The starting design is an 84-residue minibinder against a ProQ/FINO family protein from Enterobacteriaceae. All structures and effects here are computed: each verdict comes from how a predicted complex is rated, and nothing has been assayed.

Target: QKSAVNENKKVKKKDAVAEKTRKKQPQPWYLKKQITFPPKYPKEYFEKCFNKVRAVFPELWTDEKKNLPLKSGILQDVEKYLADNPDVDLTIEEWNCAVQVMTFRWQYLQNCTVPGATRYDLYGKPAGTVKKAHATYAQLVLDARKKASEKKQLKRKG

Starting design: DDDDDDDDEDDLDELQRYMRPARRSLRRRLRSSPSSPDYEKIREAAAKFKKSGSDDDLVDFLKYLIRVYPLPLALDLIEEFLDQ

Modelled complex:
Amino acid sequence: QKSAVNENKKVKKKDAVAEKTRKKQPQPWYLKKQITFPPKYPKEYFEKCFNKVRAVFPELWTDEKKNLPLKSGILQDVEKYLADNPDVDLTIEEWNCAVQVMTFRWQYLQNCTVPGATRYDLYGKPAGTVKKAHATYAQLVLDARKKASEKKQLKRKG
Amino acid sequence: DDDDDDDDEDDLDELQRYMRPARRSLRRRLRSSPSSPDYEKIREAAAKFKKSGSDDDLVDFLKYLIRVYPLPLALDLIEEFLDQ
């Protein structure tokens, strides 16, 4: 008949979320989680967060891969890992600090402007590709950074 | 130029400056009604792009995201809004 292969499903977790409660207007999870952006951190705090992430995920942000695009949904992967491993010395806030800086790096954004570029997961393995919408977003961020840099240079000279 | 040892502090400072308008917008939104009109406008722009497929509509949608959400969250949300 068939070896009913395990195409059974990967259950779509997004669909399941839509079924839980409808009484209140759902707030996106990111609004509840990080109400304020981090203040100006000393470089030492970012270095702490980066080192802690590297200790937990040693294949993430190696010298060869630190500028390569990250997997879509990687935040949910980190959240699941931390929930499954409560003894790990890393908080989601420390992850957020590190990833905000690492995904804002100039070279990271440039690598994200190429549709079809390979994305990588927490373990350094290929996990999808950059889609057109992501590449367009990265280019918009780069354009805004270029405009800000040119304005800053003009002020110094003027 | 973008090696580990020379640009992380500049990137951190630049990130803070880039995120300043988004912080103000997010702060204002969290103090207003939970059913934020900006969230509905983002959903509307995404639906318009999904119907038209045009690059202009994609750019409009993404500019709304940039104004509201920090960079790591915006990248994760692009697929969520477009899959609806």

The binder's first helix runs along target F37, Y41, V101 and F104, with acidic residues at its start pairing with target R105 and R145. Its third helix lies against the target stretch from K132 to L140. The following loop and fourth helix reach target W29, Y30, H134 and Y137. Each mutant is built on, and compared with, the best design so far, called the incumbent.

## Mutant 1: L62Y and A74V

Binder L62, in the third helix, packs against target T136, Y137 and L140, while A74, in the following loop, touches Y137. The pair of replacements is predicted to be deleterious, and the starting design stays.

The mutant has no reliably placed complex, so there are no new contacts to read. Both side chains grow beside target Y137, which makes crowding plausible, though either could be responsible.

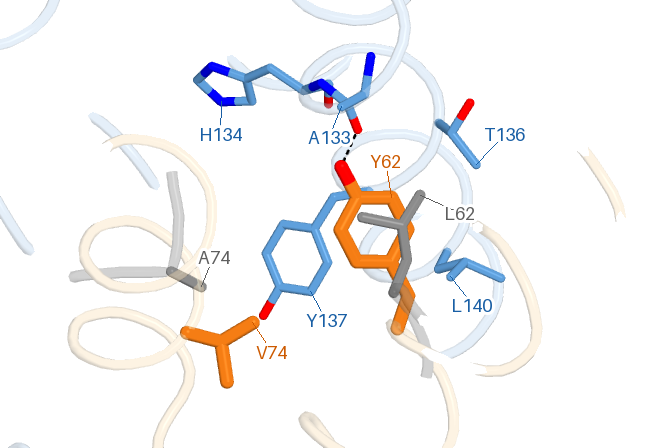
L62Y and A74V near target T136, Y137 and L140, with old side chains in gray, new ones in orange and target residues in blue. Throughout, dashed lines are the polar contacts of just the one model drawn; some don't hold up in repeat predictions, and the text doesn't count them.

## Mutant 2: M19L and I78L

Binder M19, in the first helix, rests on target F37, and I78, in the fourth, meets A133, H134 and Y137. Conservative as they look, these replacements are predicted to be deleterious, and neither is kept.

Again the binding orientation is uncertain. Both positions remain hydrophobic, so side-chain shape may matter at one or both.

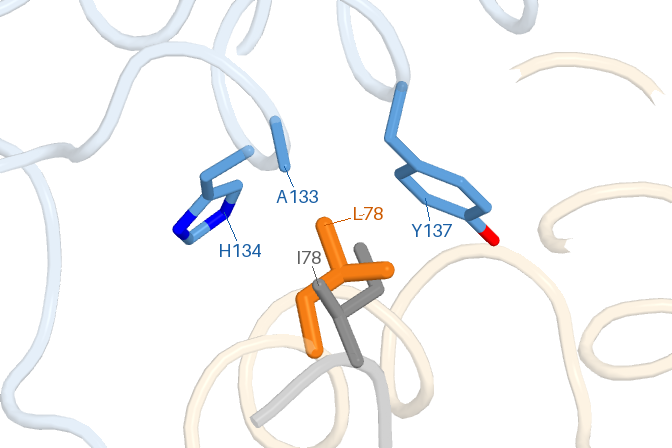
I78L beside target A133, H134 and Y137.

## Mutant 3: D11I and R23Q

Both positions are in the binder's first helix. D11 forms a salt bridge with target R145, and R23 lies on F37 while hydrogen bonding to the backbone of P38. This mutant is predicted to be strongly beneficial and becomes the incumbent.

I11 packs against target V101, F104 and R105. Q23 keeps the F37 contact, without the hydrogen bond in this model. Nearby, binder D8 leaves target R105 for K43, and D13 pairs with K40. My reading is that position 11 faces a largely nonpolar patch, where isoleucine buries surface more usefully than aspartate, but its contribution cannot be separated from that of R23Q.

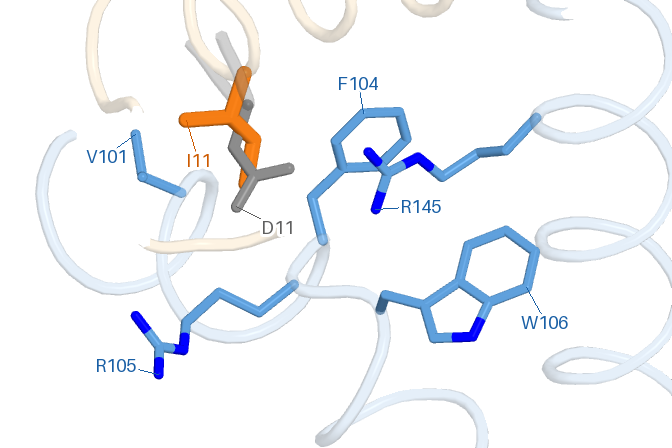
D11I among target V101, F104, R105 and R145.

## Mutant 4: L15M and R43D

Binder L15 sits in the first helix against target Q100, V101 and F104. R43, in the second helix, only grazes target Q25. The result is predicted to be strongly deleterious, so the incumbent stands.

M15 keeps the same neighbors and D43 hydrogen bonds to target Y30, but the binder shifts, and its L12 loses target Y41. Flexible methionine may fit less snugly, or the charge reversal may favor another placement. The new contacts alone do not explain so large a drop.

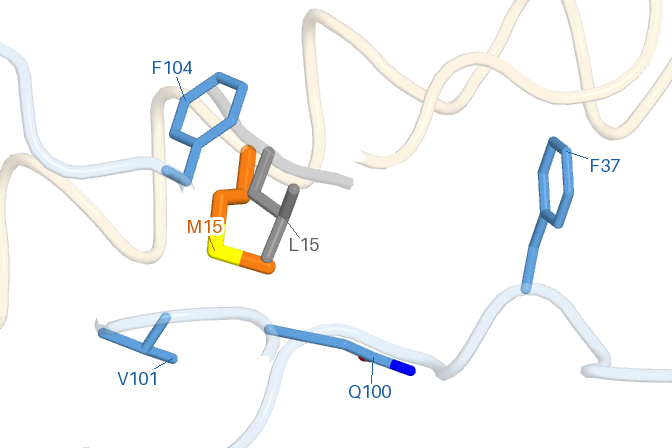
L15M with target F37, Q100, V101 and F104.

## Mutant 5: D6E and L75V

Binder D6, in the acidic N-terminal loop, has no lasting contact with the target. L75, in the fourth helix, packs on target Y137 and makes a backbone hydrogen bond with H134. Together the replacements are predicted to be strongly beneficial, and both join D11I and R23Q in the new incumbent.

E6 packs on target W106, hydrogen bonds to its backbone and forms a salt bridge with R145. V75 sits against target S72, R119 and H134, while binder P72 gains target F104 and binder L73 gains T103. Glutamate's extra methylene probably supplies reach that aspartate lacks, and the smaller valine may let the neighboring loop settle. Either or both could drive the gain.

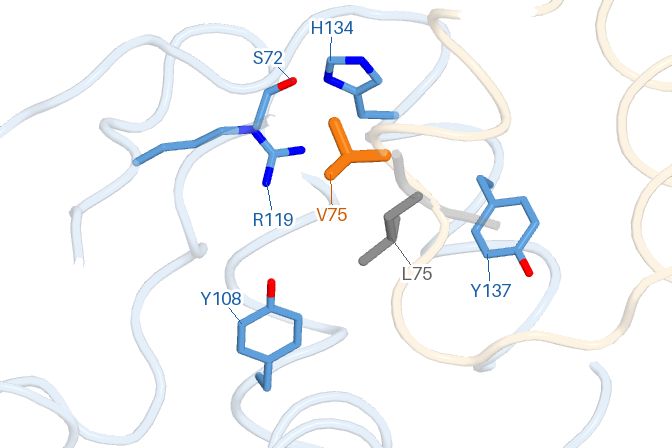
L75V surrounded by target S72, R119, H134 and Y137.

## Mutant 6: L12R and P72G

Binder L12, in the first helix, packs on target Y41, K43 and F46. P72, in the loop before the fourth helix, lies against Q100, T103 and F104. This combination is predicted to be deleterious and is dropped.

R12 retains Y41 and K43 and hydrogen bonds to the Y41 backbone, but loses F46. G72 makes no stable contact. Likely costs are a positive charge beside target K43 and the loss of a proline ring that both fills space and stiffens the loop.

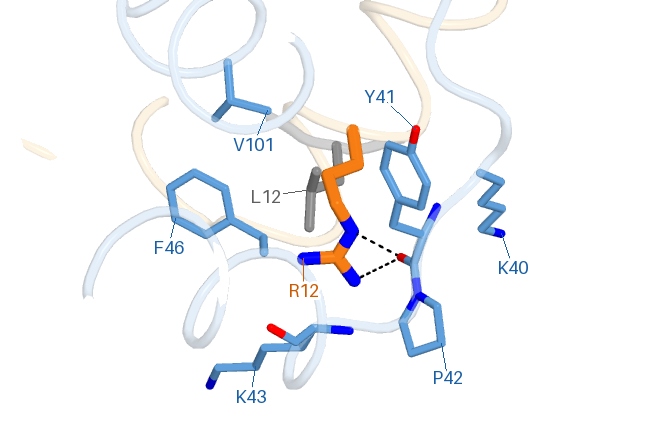
L12R near target Y41, K43 and F46.

## Mutant 7: D8E and S35D

Binder D8, at the start of the first helix, touches target K43 and F46 and again pairs with R105 in this incumbent, although it is also close to the like-charged E47. S35 is in a loop with no regular target contact. The effect is predicted to be neutral, and the incumbent is retained.

E8 keeps K43 and F46, now also touches E47, and lacks the R105 salt bridge. D35 remains off the interface. Either acid seems acceptable at position 8, perhaps because its surroundings carry mixed charges.

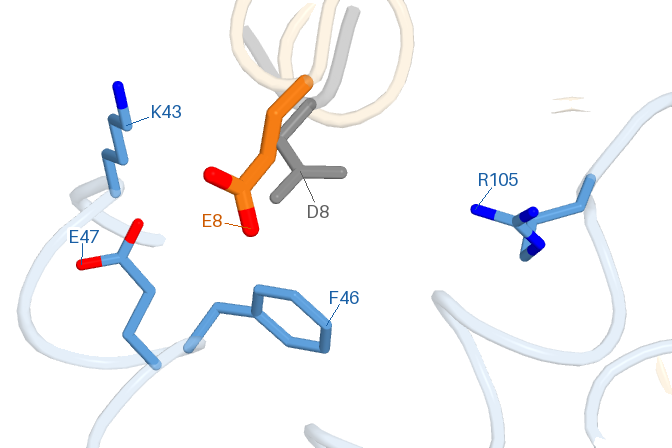
D8E with target K43, F46, E47 and R105.

## Mutant 8: E14A and L77A

Binder E14, in the first helix, packs on target F104 and forms a salt bridge with R145. L77, in the fourth, rests on Y30. Trimming both to alanine is predicted to be deleterious, leaving the incumbent unchanged.

A14 hardly reaches its former partners, A77 only brushes target W29, and the binder moves. Removing a charge pair and aromatic packing in separate parts of the interface probably loosens the fit.

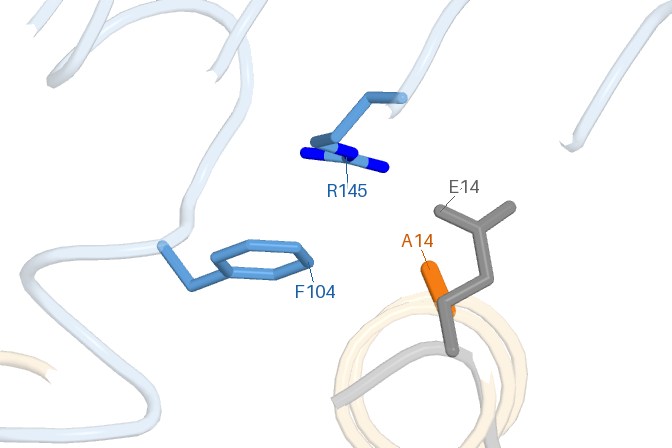
E14A beside target F104 and R145.

## Mutant 9: Q23P and L73I

In the incumbent, binder Q23 hydrogen bonds from the first helix to the backbone of target P38, and loop residue L73 packs on T103. These replacements are predicted to be deleterious and are not carried forward.

The binder repositions, with P23 out of steady contact and I73 on target W29. Proline cannot donate a hydrogen bond and tends to distort helices, which makes it a reasonable suspect, although isoleucine's different branching could contribute.

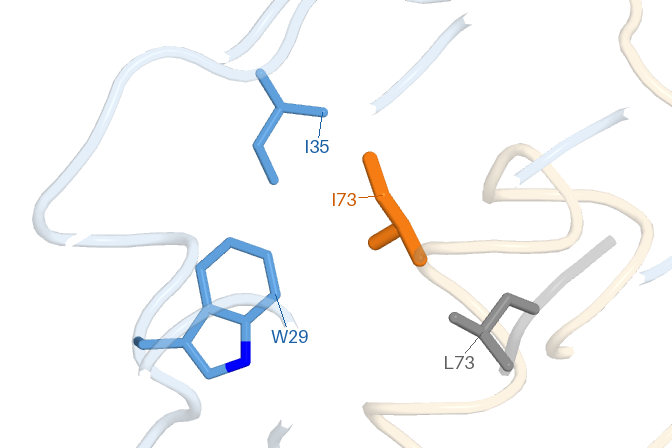
L73I with target W29 and I35, the old binder overlaid on the new pose.

## Mutant 10: Q23V and L77M

Here the binder residues replaced are Q23, bonded to the target P38 backbone, and L77, packed on target Y30. The mutant is predicted to be strongly deleterious, so both stay as they were.

Neither new side chain holds a contact. The binder shifts, and its E6 comes away from target W106. Valine, like proline, lacks a side-chain donor, consistent with position 23 preferring one, as arginine and glutamine both provide. The lost Y30 packing may matter as well.

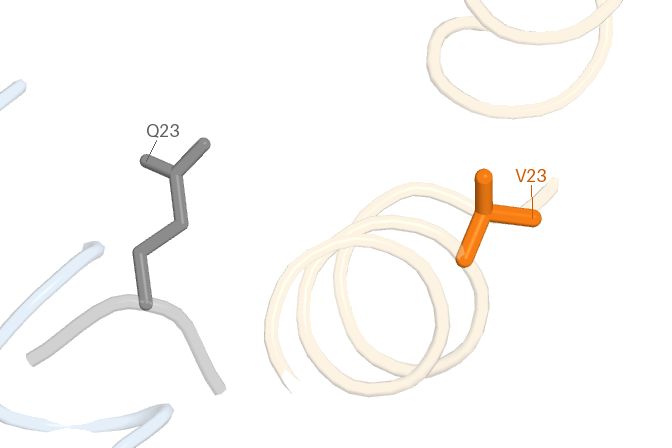
Q23V with the old binder overlaid on the new pose and no target residue near enough to draw.

## Mutant 11: S32T and D55W

Binder S32 is a loop residue without a persistent target partner. D55, in the third helix, forms a salt bridge with target K132. Changing both is predicted to be strongly deleterious, and the incumbent holds.

T32 still has no partner. W55 packs on target T136, but the salt bridge is gone, and binder K63 and I66 lose target L140. Position 55 is the likelier cause, since its charge may help hold the third helix in register.

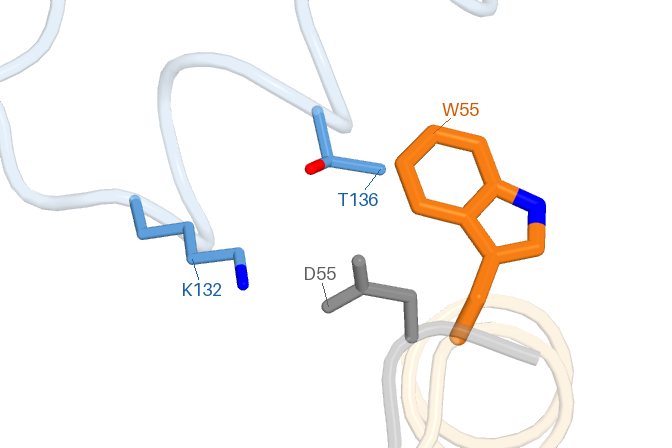
D55W next to target K132 and T136.

## Mutant 12: L12K and L62Y

Binder L12 contacts target Y41, K43 and F46, while L62 contacts T136, Y137 and L140. Replacing these leucines is predicted to be strongly deleterious, and both are kept as leucine.

No dependable pose emerges, just as in mutant 1, which shares L62Y. That suggests tyrosine is too bulky there, though it is never tested alone. Lysine at position 12 also repeats the positive charge of mutant 6.

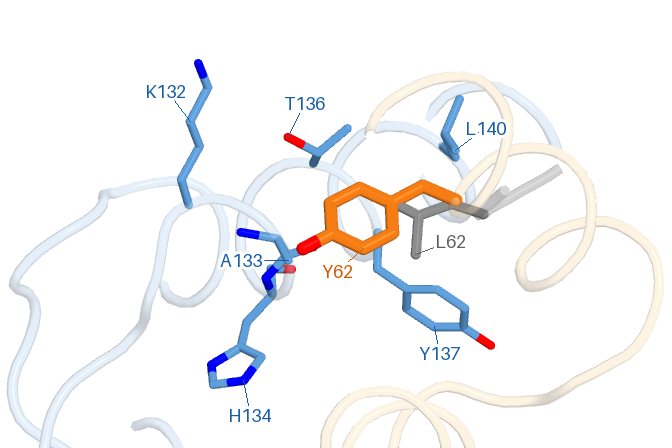
L62Y near target T136, Y137 and L140, with the variant overlaid on the earlier design's pose.

## Mutant 13: L77M and I78T

These neighbors in the binder's fourth helix face different partners: L77 meets target Y30, and I78 meets H134 and Y137. The pair is predicted to be deleterious and is discarded.

In a shifted complex, M77 touches target P28 and Y30, while T78 keeps H134 but loses Y137. Smaller, polar threonine probably covers that ring poorly. Since leucine at 78 also appears in a deleterious mutant, isoleucine's particular shape may count along with its hydrophobicity.

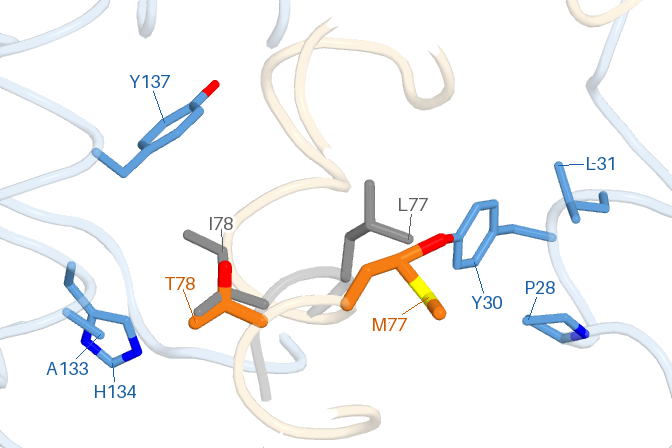
L77M and I78T with target P28, Y30, H134 and Y137.

## Mutant 14: I11A and L77A

Binder I11 now packs mainly on target R105, and L77 on Y30. With alanine at both, the change is predicted to be strongly deleterious, so the incumbent remains.

Both alanines make only glancing contacts. The binder moves, and its E6 loses target W106 and R145. Mutant 8 shares L77A and suffers less, which hints that hydrophobic bulk at position 11 matters more than the glutamate at 14.

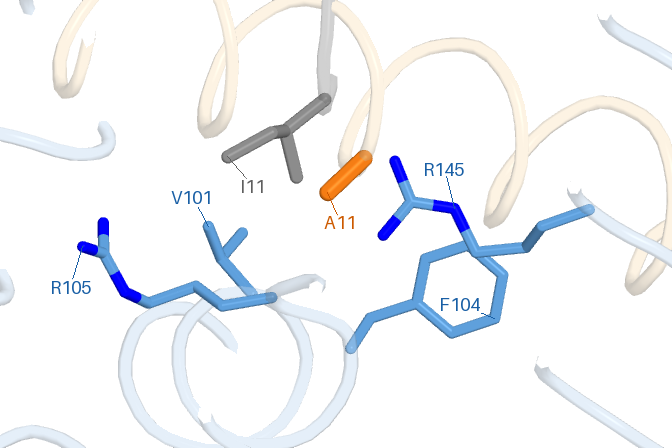
I11A facing target V101, F104, R105 and R145.

## Mutant 15: D55V and L71T

Binder D55 pairs with target K132. L71, in the loop after the third helix, packs on target I35 and makes a backbone hydrogen bond with Y137. These replacements are predicted to be strongly deleterious, and neither is adopted.

V55 has no consistent contact, and T71 scarcely reaches Y137. Valine and tryptophan at 55 both remove the salt bridge and both accompany large losses, supporting a role for the acid. Losing leucine's packing at 71 may add to the damage.

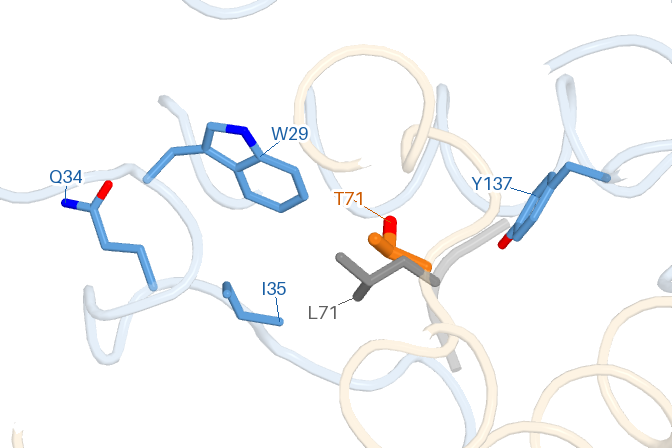
L71T near target I35 and Y137.

## Mutant 16: E79Y and E80L

In the binder's fourth helix, E79 hydrogen bonds to target S72 and H134, and E80 lies against Y30. Swapping out both glutamates is predicted to be strongly deleterious, and the incumbent stays.

Y79 packs on target S72, R119, K131 and H134 and hydrogen bonds to R119, while L80 keeps Y30. However, the binder shifts, and its P72 loses target F104. The new packing may come at the expense of the fit elsewhere, and the helix also gives up negative charge near basic target residues.

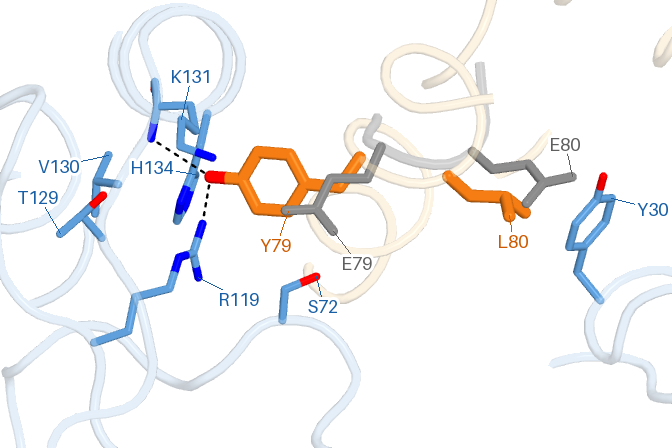
E79Y and E80L with target Y30, S72, R119, K131 and H134.

## The final design and what the target favors

The overall best is mutant 5, carrying D6E, D11I, R23Q and L75V. Its interface is confidently modelled, and it is predicted to be a large improvement on the start.

Final design: DDDDDEDDEDILDELQRYMRPAQRSLRRRLRSSPSSPDYEKIREAAAKFKKSGSDDDLVDFLKYLIRVYPLPLAVDLIEEFLDQ

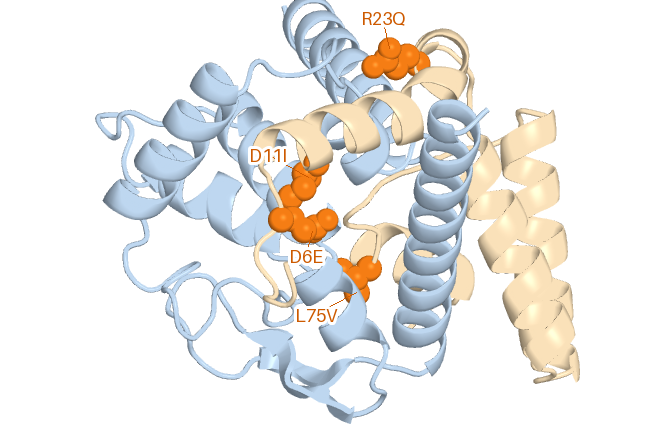
The final complex, with the target in pale blue, the binder in pale orange and side chains that differ from the start as orange spheres.

Because replacements come in pairs, preferences at single positions are inferences. The predictions favor aliphatic side chains at binder I11, L12 and L15, along target Y41, F46, V101, F104 and R105. They favor the same at L62, L71, L77 and I78, against target Y30, I35, Y137 and L140, with compact P72 and V75 fitted between.

Around that packing, they favor acids that reach specific partners: binder E6 and E14 to target R145, D55 to K132, and E79 to S72 and H134. Binder position 23 appears to suit a hydrogen-bond donor for the target P38 backbone, while position 8 seems to accept either acid.

On these predictions, avoid positive charge at binder position 12, tyrosine at 62, alanine in place of the larger packing residues, and hydrophobic replacements for the acids at 55, 79 and 80. Even conservative swaps such as L77M deserve caution, and a new local contact is worth little if the rest of the binder has to move to make it.